User: Which surface of the target does this minibinder cover? The target is a thioesterase domain-containing protein from Methylobacteriaceae.

Target: MTDEERTAFPEGWEAFTDPGFIAHVGPVYHRTVEGTKAFAFRTDERHGNLVGIVHGGMLLTFADRALSIVVRDACDGARAVTIEMSSQFVGAAQIGDLIETVPEIVRKTASLVFVRGTLTSGGRPLAAVTGIWKVLRDKPGDKS

Starting binder: SSEEKLEELTAQAAIIAKADIKLAYLILLLESDDDDEISISYDISEDDDSVTAKAVVENSKEVVNITVTHDLDNNLDVDLDIKDKDN

Co-folded model of the target and the binder:
């Protein structure tokens, strides 16, 4: 894989890499389309098993990162932690696939954010992911 | 074959709809009064080249409409819409 191929991610996408786990398995890319954040990454041999199928755990790692960013943005930068995340793996992802998701917050309450995302490659669904995040606040019952 | 592919699309659409049904159910459960009932309805239909799964999850105050459409060209649409019943 050449440097041009690694840097030839579609125009308009911005890479990000957190230190730690995402640095080992990323980069992950994002862009904003009509006010909505979309996320993507390209799979490679780091993400696969011996038969070339992308590990379900990597799909879940990507989804967790993507959904958590959308949740944090909706909470004005407040810390939020995952308390539940579910994935239904509906299609196999192959090494070399470009995998995308557009997370959607379905409901936000005072302390919980309900969010979902479908992971796709070329329109083909790979996983349906849902989750619940808890918003962390320093003072319970903080007065307004 | 197209018949085998449509069967696969049907299974995928059903599973994707199930994920949204579970999420919608949890939202309404946590927001419902103790004696407010939650109902779920589900339907799936096929055309020659596409599958549509539809679900309604509702309590006395809100209705959640879920639609998953997927076709043989891999055009996938997953929609979840929440509306107040007073609208």
């Amino acid at each position: 894989m050449t440097d041009e191929e690694r840097t030839a991610f579609p125009e308009g996408w911005e890479a990000f890499t957190d230190p730690g786990f995402i640095a080992h398995v990323g980069p992950v890319y994002h862009r904003t389309v009509e006010g909505t954040k979309a996320f993507a990454f390209r799979t490679d041999e780091r993400h696969g098993n011996l038969v070339g199928i992308v590990h379900g755990g990597m799909l879940l790692t990507f989804a967790d990162r993507a959904l958590s960013i959308v949740v944090r943005d909706a909470c004005d930068g407040a810390r939020a932690v995952t308390i539940e995340m579910s994935s239904q793996f509906v299609g196999a992802a192959q090494i070399g696939d470009l995998i995308e998701t557009v997370p959607e917050i379905v409901r936000k309450t005072a302390s919980l954010v309900f969010v979902r995302g479908t992971l796709t490659s070329g329109g083909r669904p790979l996983a349906a992911v849902t989750g619940i995040w808890k918003v962390l606040r320093d003072k319970p019952g903080d007065k307004s | 074959s197209s018949e085998e592919k449509l069967e696969e699309l049907t299974a995928q659409a059903a599973i994707i709809a199930k994920a949204d049904i579970k999420l919608a159910y949890l939202i309404l459960l946590l927001e419902s009064d103790d004696d407010d009932e939650i109902s779920i309805s589900y339907d799936i239909s096929e055309d020659d080249d596409s599958v549509t799964a539809k679900a309604v999850v509702e309590n006395s105050k809100e209705v959640v409409n879920i639609t998953v459409t997927h076709d043989l060209d891999n055009n996938l649409d997953v929609d979840l819409d929440i509306k107040d019943k007073d609208n």

Reply: It covers a face made mostly of strands, where the target's hydrophobic V106 and F114 lie near R107 and R116. The binder uses its first helix and its third and fourth strands. All structures and outcomes here are computed predictions, untested by experiment. Each mutant is compared with the template, the best design so far.

User: In the binder's helix, Q12 hydrogen-bonds to the backbone of target V90, I16 touches target P125, and L30 touches target F114. Does Q12E/I16A/L30V make the binder less sticky?

Reply: Yes, it is predicted to be less sticky, so the template stays. E12 touches target V90 without the hydrogen bond, A16 only grazes the target, and V30 moves to target L112. Lost packing and hydrogen bonding may both matter, but the substitutions cannot be judged separately.

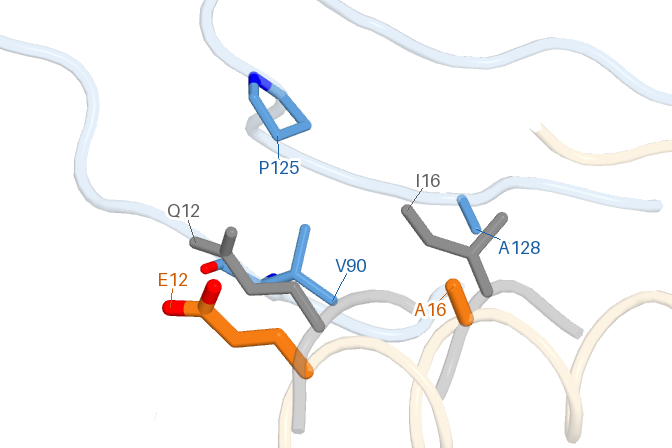
Binder I16A and Q12E near target V90, P125 and A128, with old side chains gray, new ones orange and target residues blue. In every panel, a dashed line is a polar contact in that particular model; only those that persist from model to model count as bonds in the text.

User: Helix residue I15 rests against target Q88 and V90. How does I15T affect the thermodynamic favourability of binding?

Reply: Predicted favourability goes up, and I15T joins the template. Threonine keeps both neighbours, so the contacts do not explain the gain. A smaller, polar side chain may be more comfortable beside the glutamine.

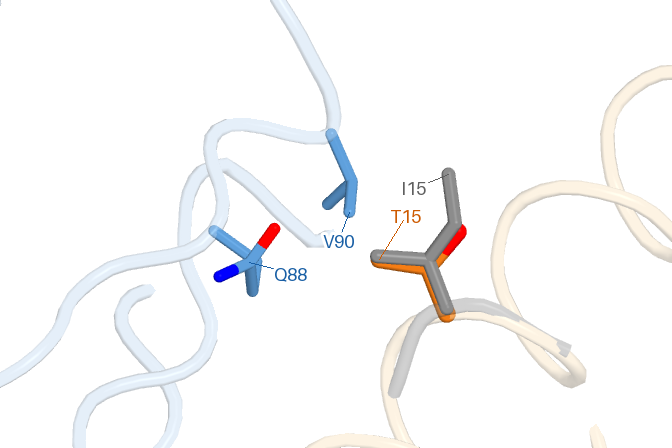
Binder I15T beside target Q88 and V90.

User: On the helix, Q12 contacts target V90 and P125, K22 bonds with target E84 and S86, and L23 lies against target V106, F114 and T130. Is Q12A/K22R/L23A deleterious?

Reply: Yes, it is modelled as deleterious and is dropped. A12 loses the backbone hydrogen bond, R22 keeps only the salt bridge to target E84, and A23 touches target F114 and I132. The binder also shifts, perhaps because two shortened side chains leave it less firmly seated.

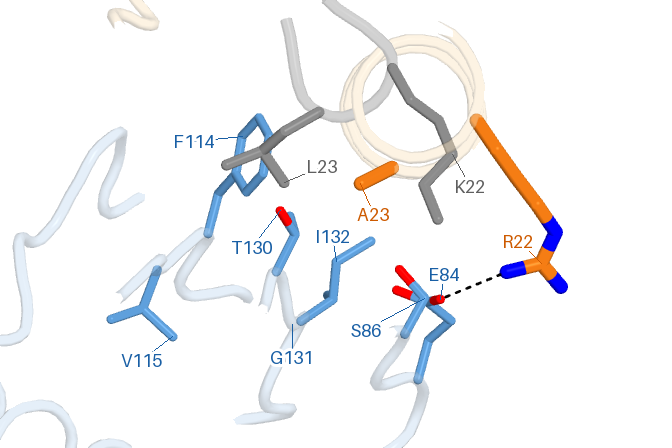
Binder L23A and K22R with target E84, S86, F114, T130 and I132.

User: Helix residue E31 forms a salt bridge with target R107. Does the E31V mutant bind more tightly or more loosely than the template?

Reply: Neither; it is expected to bind about as well, and E31 stays. Valine meets target T109 and F114, while binder V78 gains contact with target R116. This packing may offset the lost charge pair.

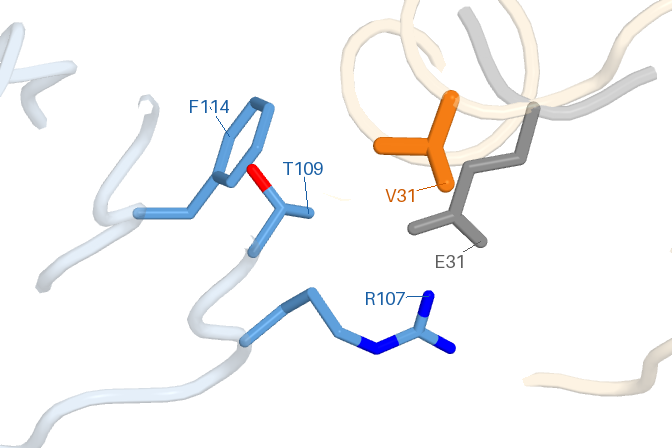
Binder E31V with target R107, T109 and F114.

User: Helix residue I16 touches target P125 and A128. On the binder's fourth strand, N74 touches target G123, and L80 touches target V106 and R116. Would I16L/N74G/L80E make binding worse or better?

Reply: Far worse in the prediction, so the template stays. The binder cannot be placed reliably, leaving no new contacts to interpret. Glutamate may be costly beside target V106, and glycine may loosen the strand, but no substitution can be singled out.

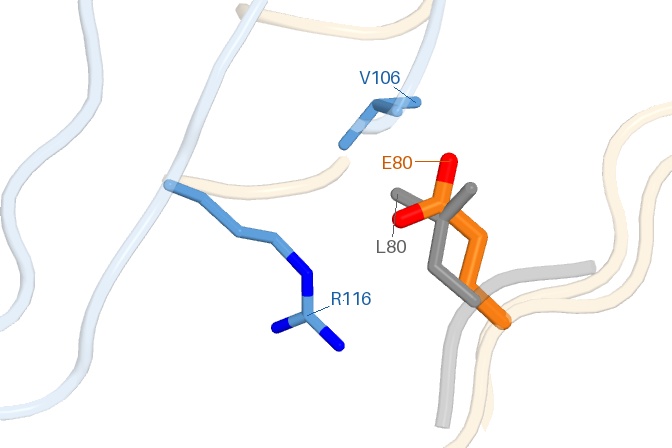
Binder L80E with target V106 and R116.

User: Helix residue I27 sits against target V106, R107 and F114. Is the binder less sticky with I27M?

Reply: No, it is predicted to be stickier, and I27M is carried forward. Methionine keeps the same partners, while binder L26 gains contact with target I132 and binder V78 with target R116. A flexible, unbranched side chain may let the surfaces settle together.

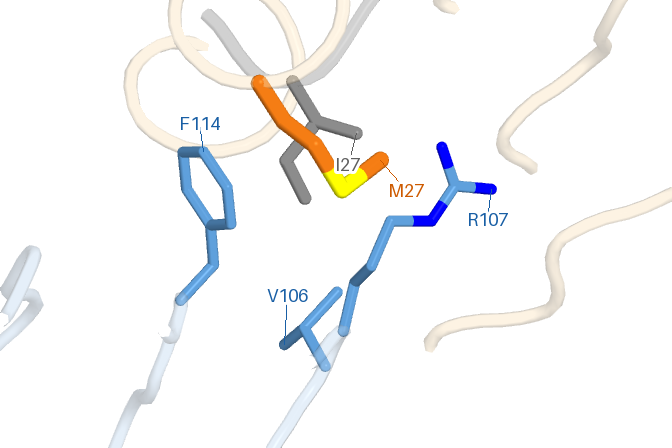
Binder I27M against target V106, R107 and F114.

User: L76, on the binder's fourth strand, only brushes target T118 and P125. What does L76Y do to the favourability of binding?

Reply: Computed favourability goes down, so leucine stays. Tyrosine packs against both residues and hydrogen-bonds to target T118, so the contacts do not account for the loss. The bulky ring may be awkward to accommodate.

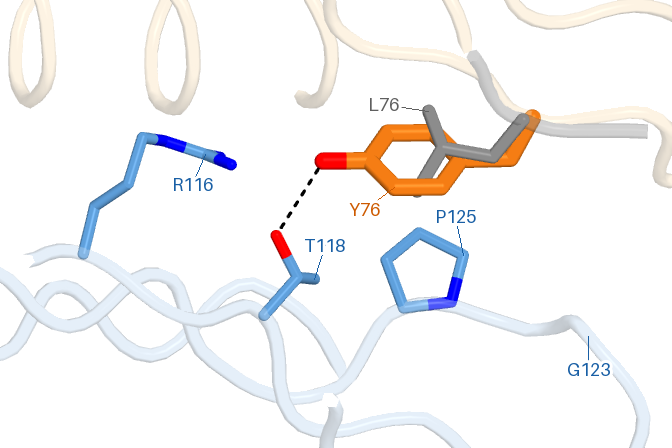
Binder L76Y near target R116, T118, G123 and P125.

User: Helix residue L26 touches target I132, T52 on the binder's second strand has no lasting target contact, and binder N74 touches target G123. Is L26K/T52V/N74D deleterious?

Reply: No, it is predicted to be advantageous, and all three enter the template. K26 keeps target I132 and adds a salt bridge to target E84. V52 has no steady partner, and D74 skims target G122 and G123. The new charge pair is a plausible contributor, though no mutant isolates it.

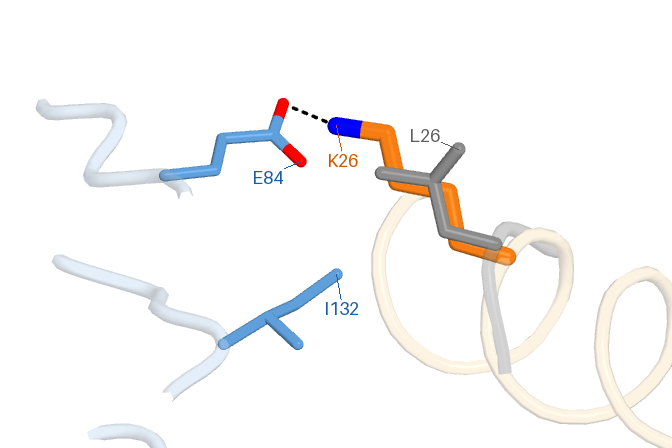
Binder L26K beside target E84 and I132.

User: Helix residue L30 leans on target F114. Is binding tighter or looser with L30F?

Reply: Modelled binding is about the same, and L30 stays. Phenylalanine reaches target L112 as well as F114, suggesting that there is room here for a larger hydrophobic group but little reward.

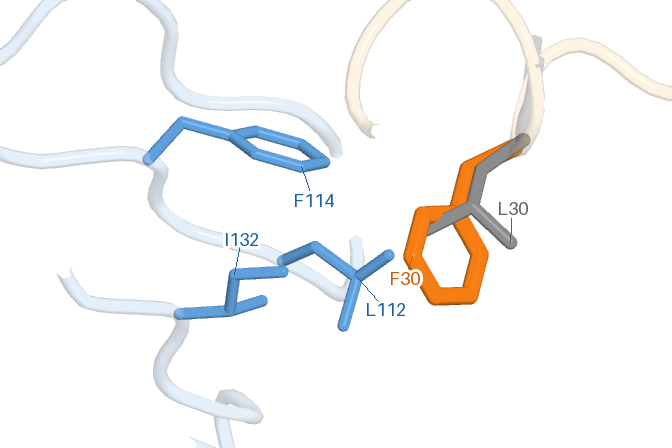
Binder L30F with target L112, F114 and I132.

User: S39, on the binder's first strand, makes no persistent target contact. Would S39T make binding worse or better?

Reply: Neither, by prediction, so serine stays. Threonine also finds no steady partner on the target, which probably explains why this conservative substitution matters so little.

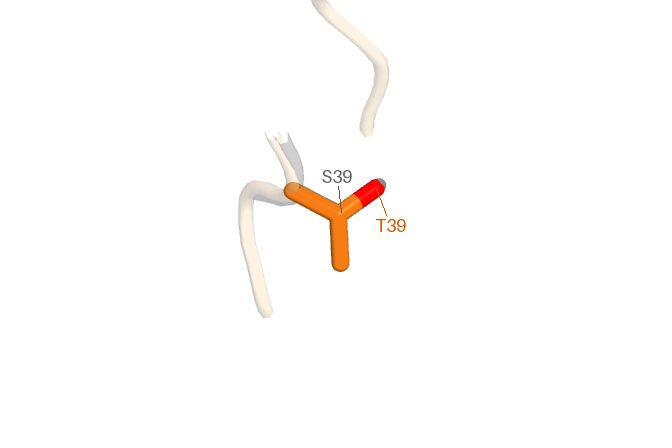
Binder S39T, with no target residue close enough to draw.

User: Helix residue K22 now only grazes target Q88. Does K22Q make the binder less sticky?

Reply: No, it is expected to be about equally sticky, and K22 stays. Glutamine makes the same glancing contact, so this template seems not to need a charge there.

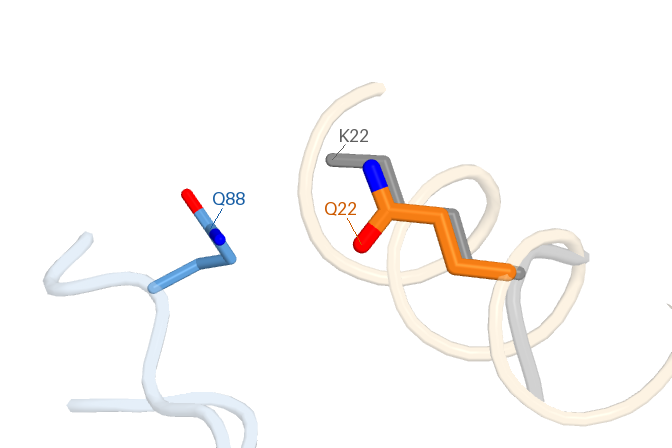
Binder K22Q near target Q88.

User: Binder M27 nestles against target V106, R107 and F114. How does M27R affect the favourability of binding?

Reply: Predicted favourability falls sharply, so methionine stays. Arginine still touches target R107 and F114 but leaves V106, and binder E31 loses its salt bridge. Placing a positive charge close to target R107 probably adds repulsion to the lost hydrophobic packing.

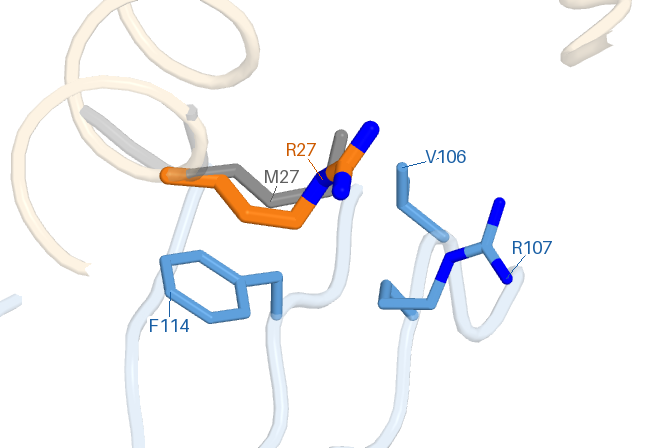
Binder M27R with target V106, R107 and F114.

User: Helix residue D20 lies against target R116 and forms a salt bridge with it. Is D20K deleterious?

Reply: Yes, strongly so in the prediction, and D20 stays. Lysine hydrogen-bonds to target Q88 and T130 instead, and nearby packing rearranges, with binder L23 losing target V106. The new bonds apparently cannot replace an acid paired with the target's arginine.

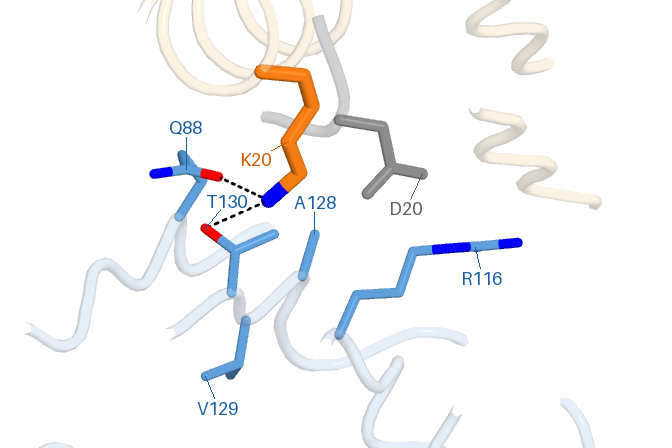
Binder D20K among target Q88, R116 and T130.

User: Given binder M27's contacts with target V106, R107 and F114, does the M27Y mutant bind more tightly or more loosely?

Reply: More loosely, as modelled, so the template is unchanged. Tyrosine hydrogen-bonds to target R107 and touches T109 and F114. As with arginine, contact with target V106 and the salt bridge from binder E31 both disappear. Since E31V is about neutral, the lost packing seems the likelier cause.

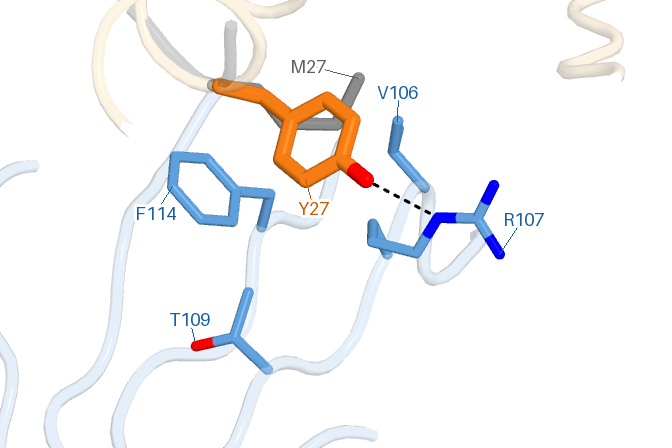
Binder M27Y with target V106, R107, T109 and F114.

User: Helix residue L23 presses on target V106, F114 and T130. Would L23T make binding worse or better?

Reply: Predicted binding is far worse, and leucine stays. Threonine keeps target F114 and T130 but loses V106. It is probably too short and polar to fill this hydrophobic site.

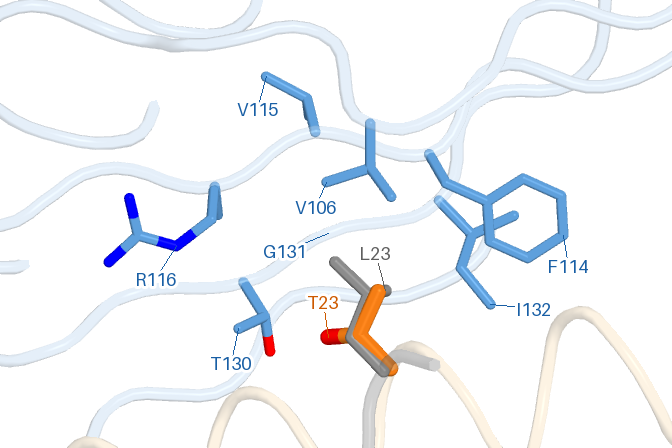
Binder L23T facing target V106, F114 and T130.

User: Does L23E, replacing that same leucine against target V106, F114 and T130, make the binder less sticky?

Reply: Yes, it is computed to be far less sticky and is not kept. Glutamate retains target F114 and T130 and hydrogen-bonds to the backbone of target V115. Like alanine and threonine, it misses target V106, and burying a charge probably adds a cost.

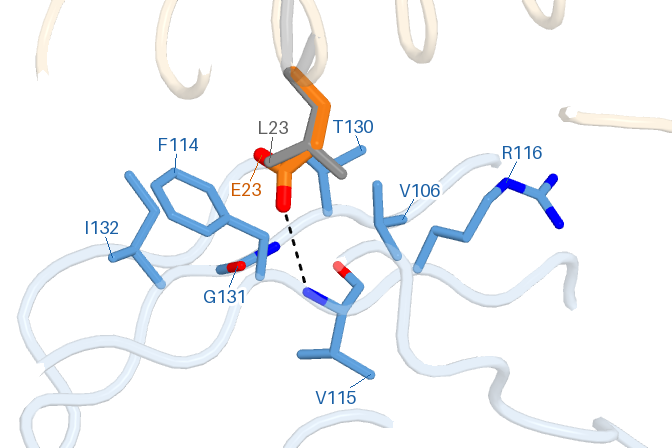
Binder L23E facing target V106, F114, V115 and T130.

User: Which design is best overall, and what does this target want from a binder?

Reply: The best carries I15T/L26K/I27M/T52V/N74D. It is predicted to bind far better than the starting design, with a confidently modelled interface.

Final binder: SSEEKLEELTAQAATIAKADIKLAYKMLLLESDDDDEISISYDISEDDDSVVAKAVVENSKEVVNITVTHDLDDNLDVDLDIKDKDN

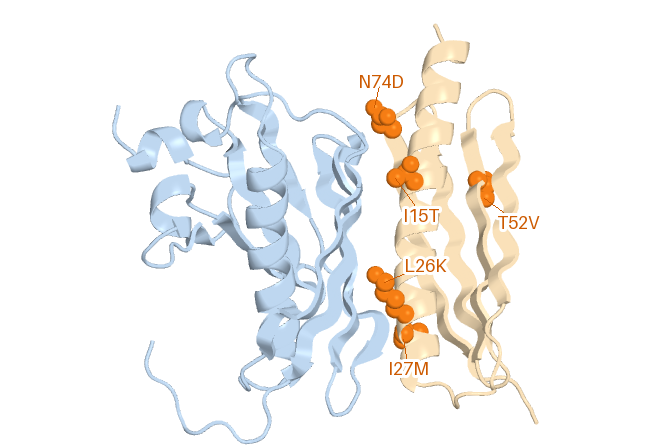
The whole final complex, with the target pale blue, the binder pale orange and side chains that differ from the start as orange spheres.

The predictions favour a helix with a hydrophobic centre, leucine at 23 and methionine at 27, both reaching target V106 and F114. Around it they favour complementary charges, especially binder D20 against target R116, and possibly K26 against target E84. Binder E31 and E62 pair with target R107, although valine can replace E31.

Earlier in the helix, the favoured design has Q12 bonded to the backbone of target V90, a small polar threonine at 15, and I16 against target P125 and A128. Binder L76, V78, L80 and I82 add aliphatic packing from the fourth strand. Binder positions 22, 30 and 39 tolerate glutamine, phenylalanine and threonine, respectively.

The predictions disfavour a positive charge at binder position 20 or 27, a short or charged side chain at 23, and tyrosine at 27 or 76, even where the substitution brings a new hydrogen bond.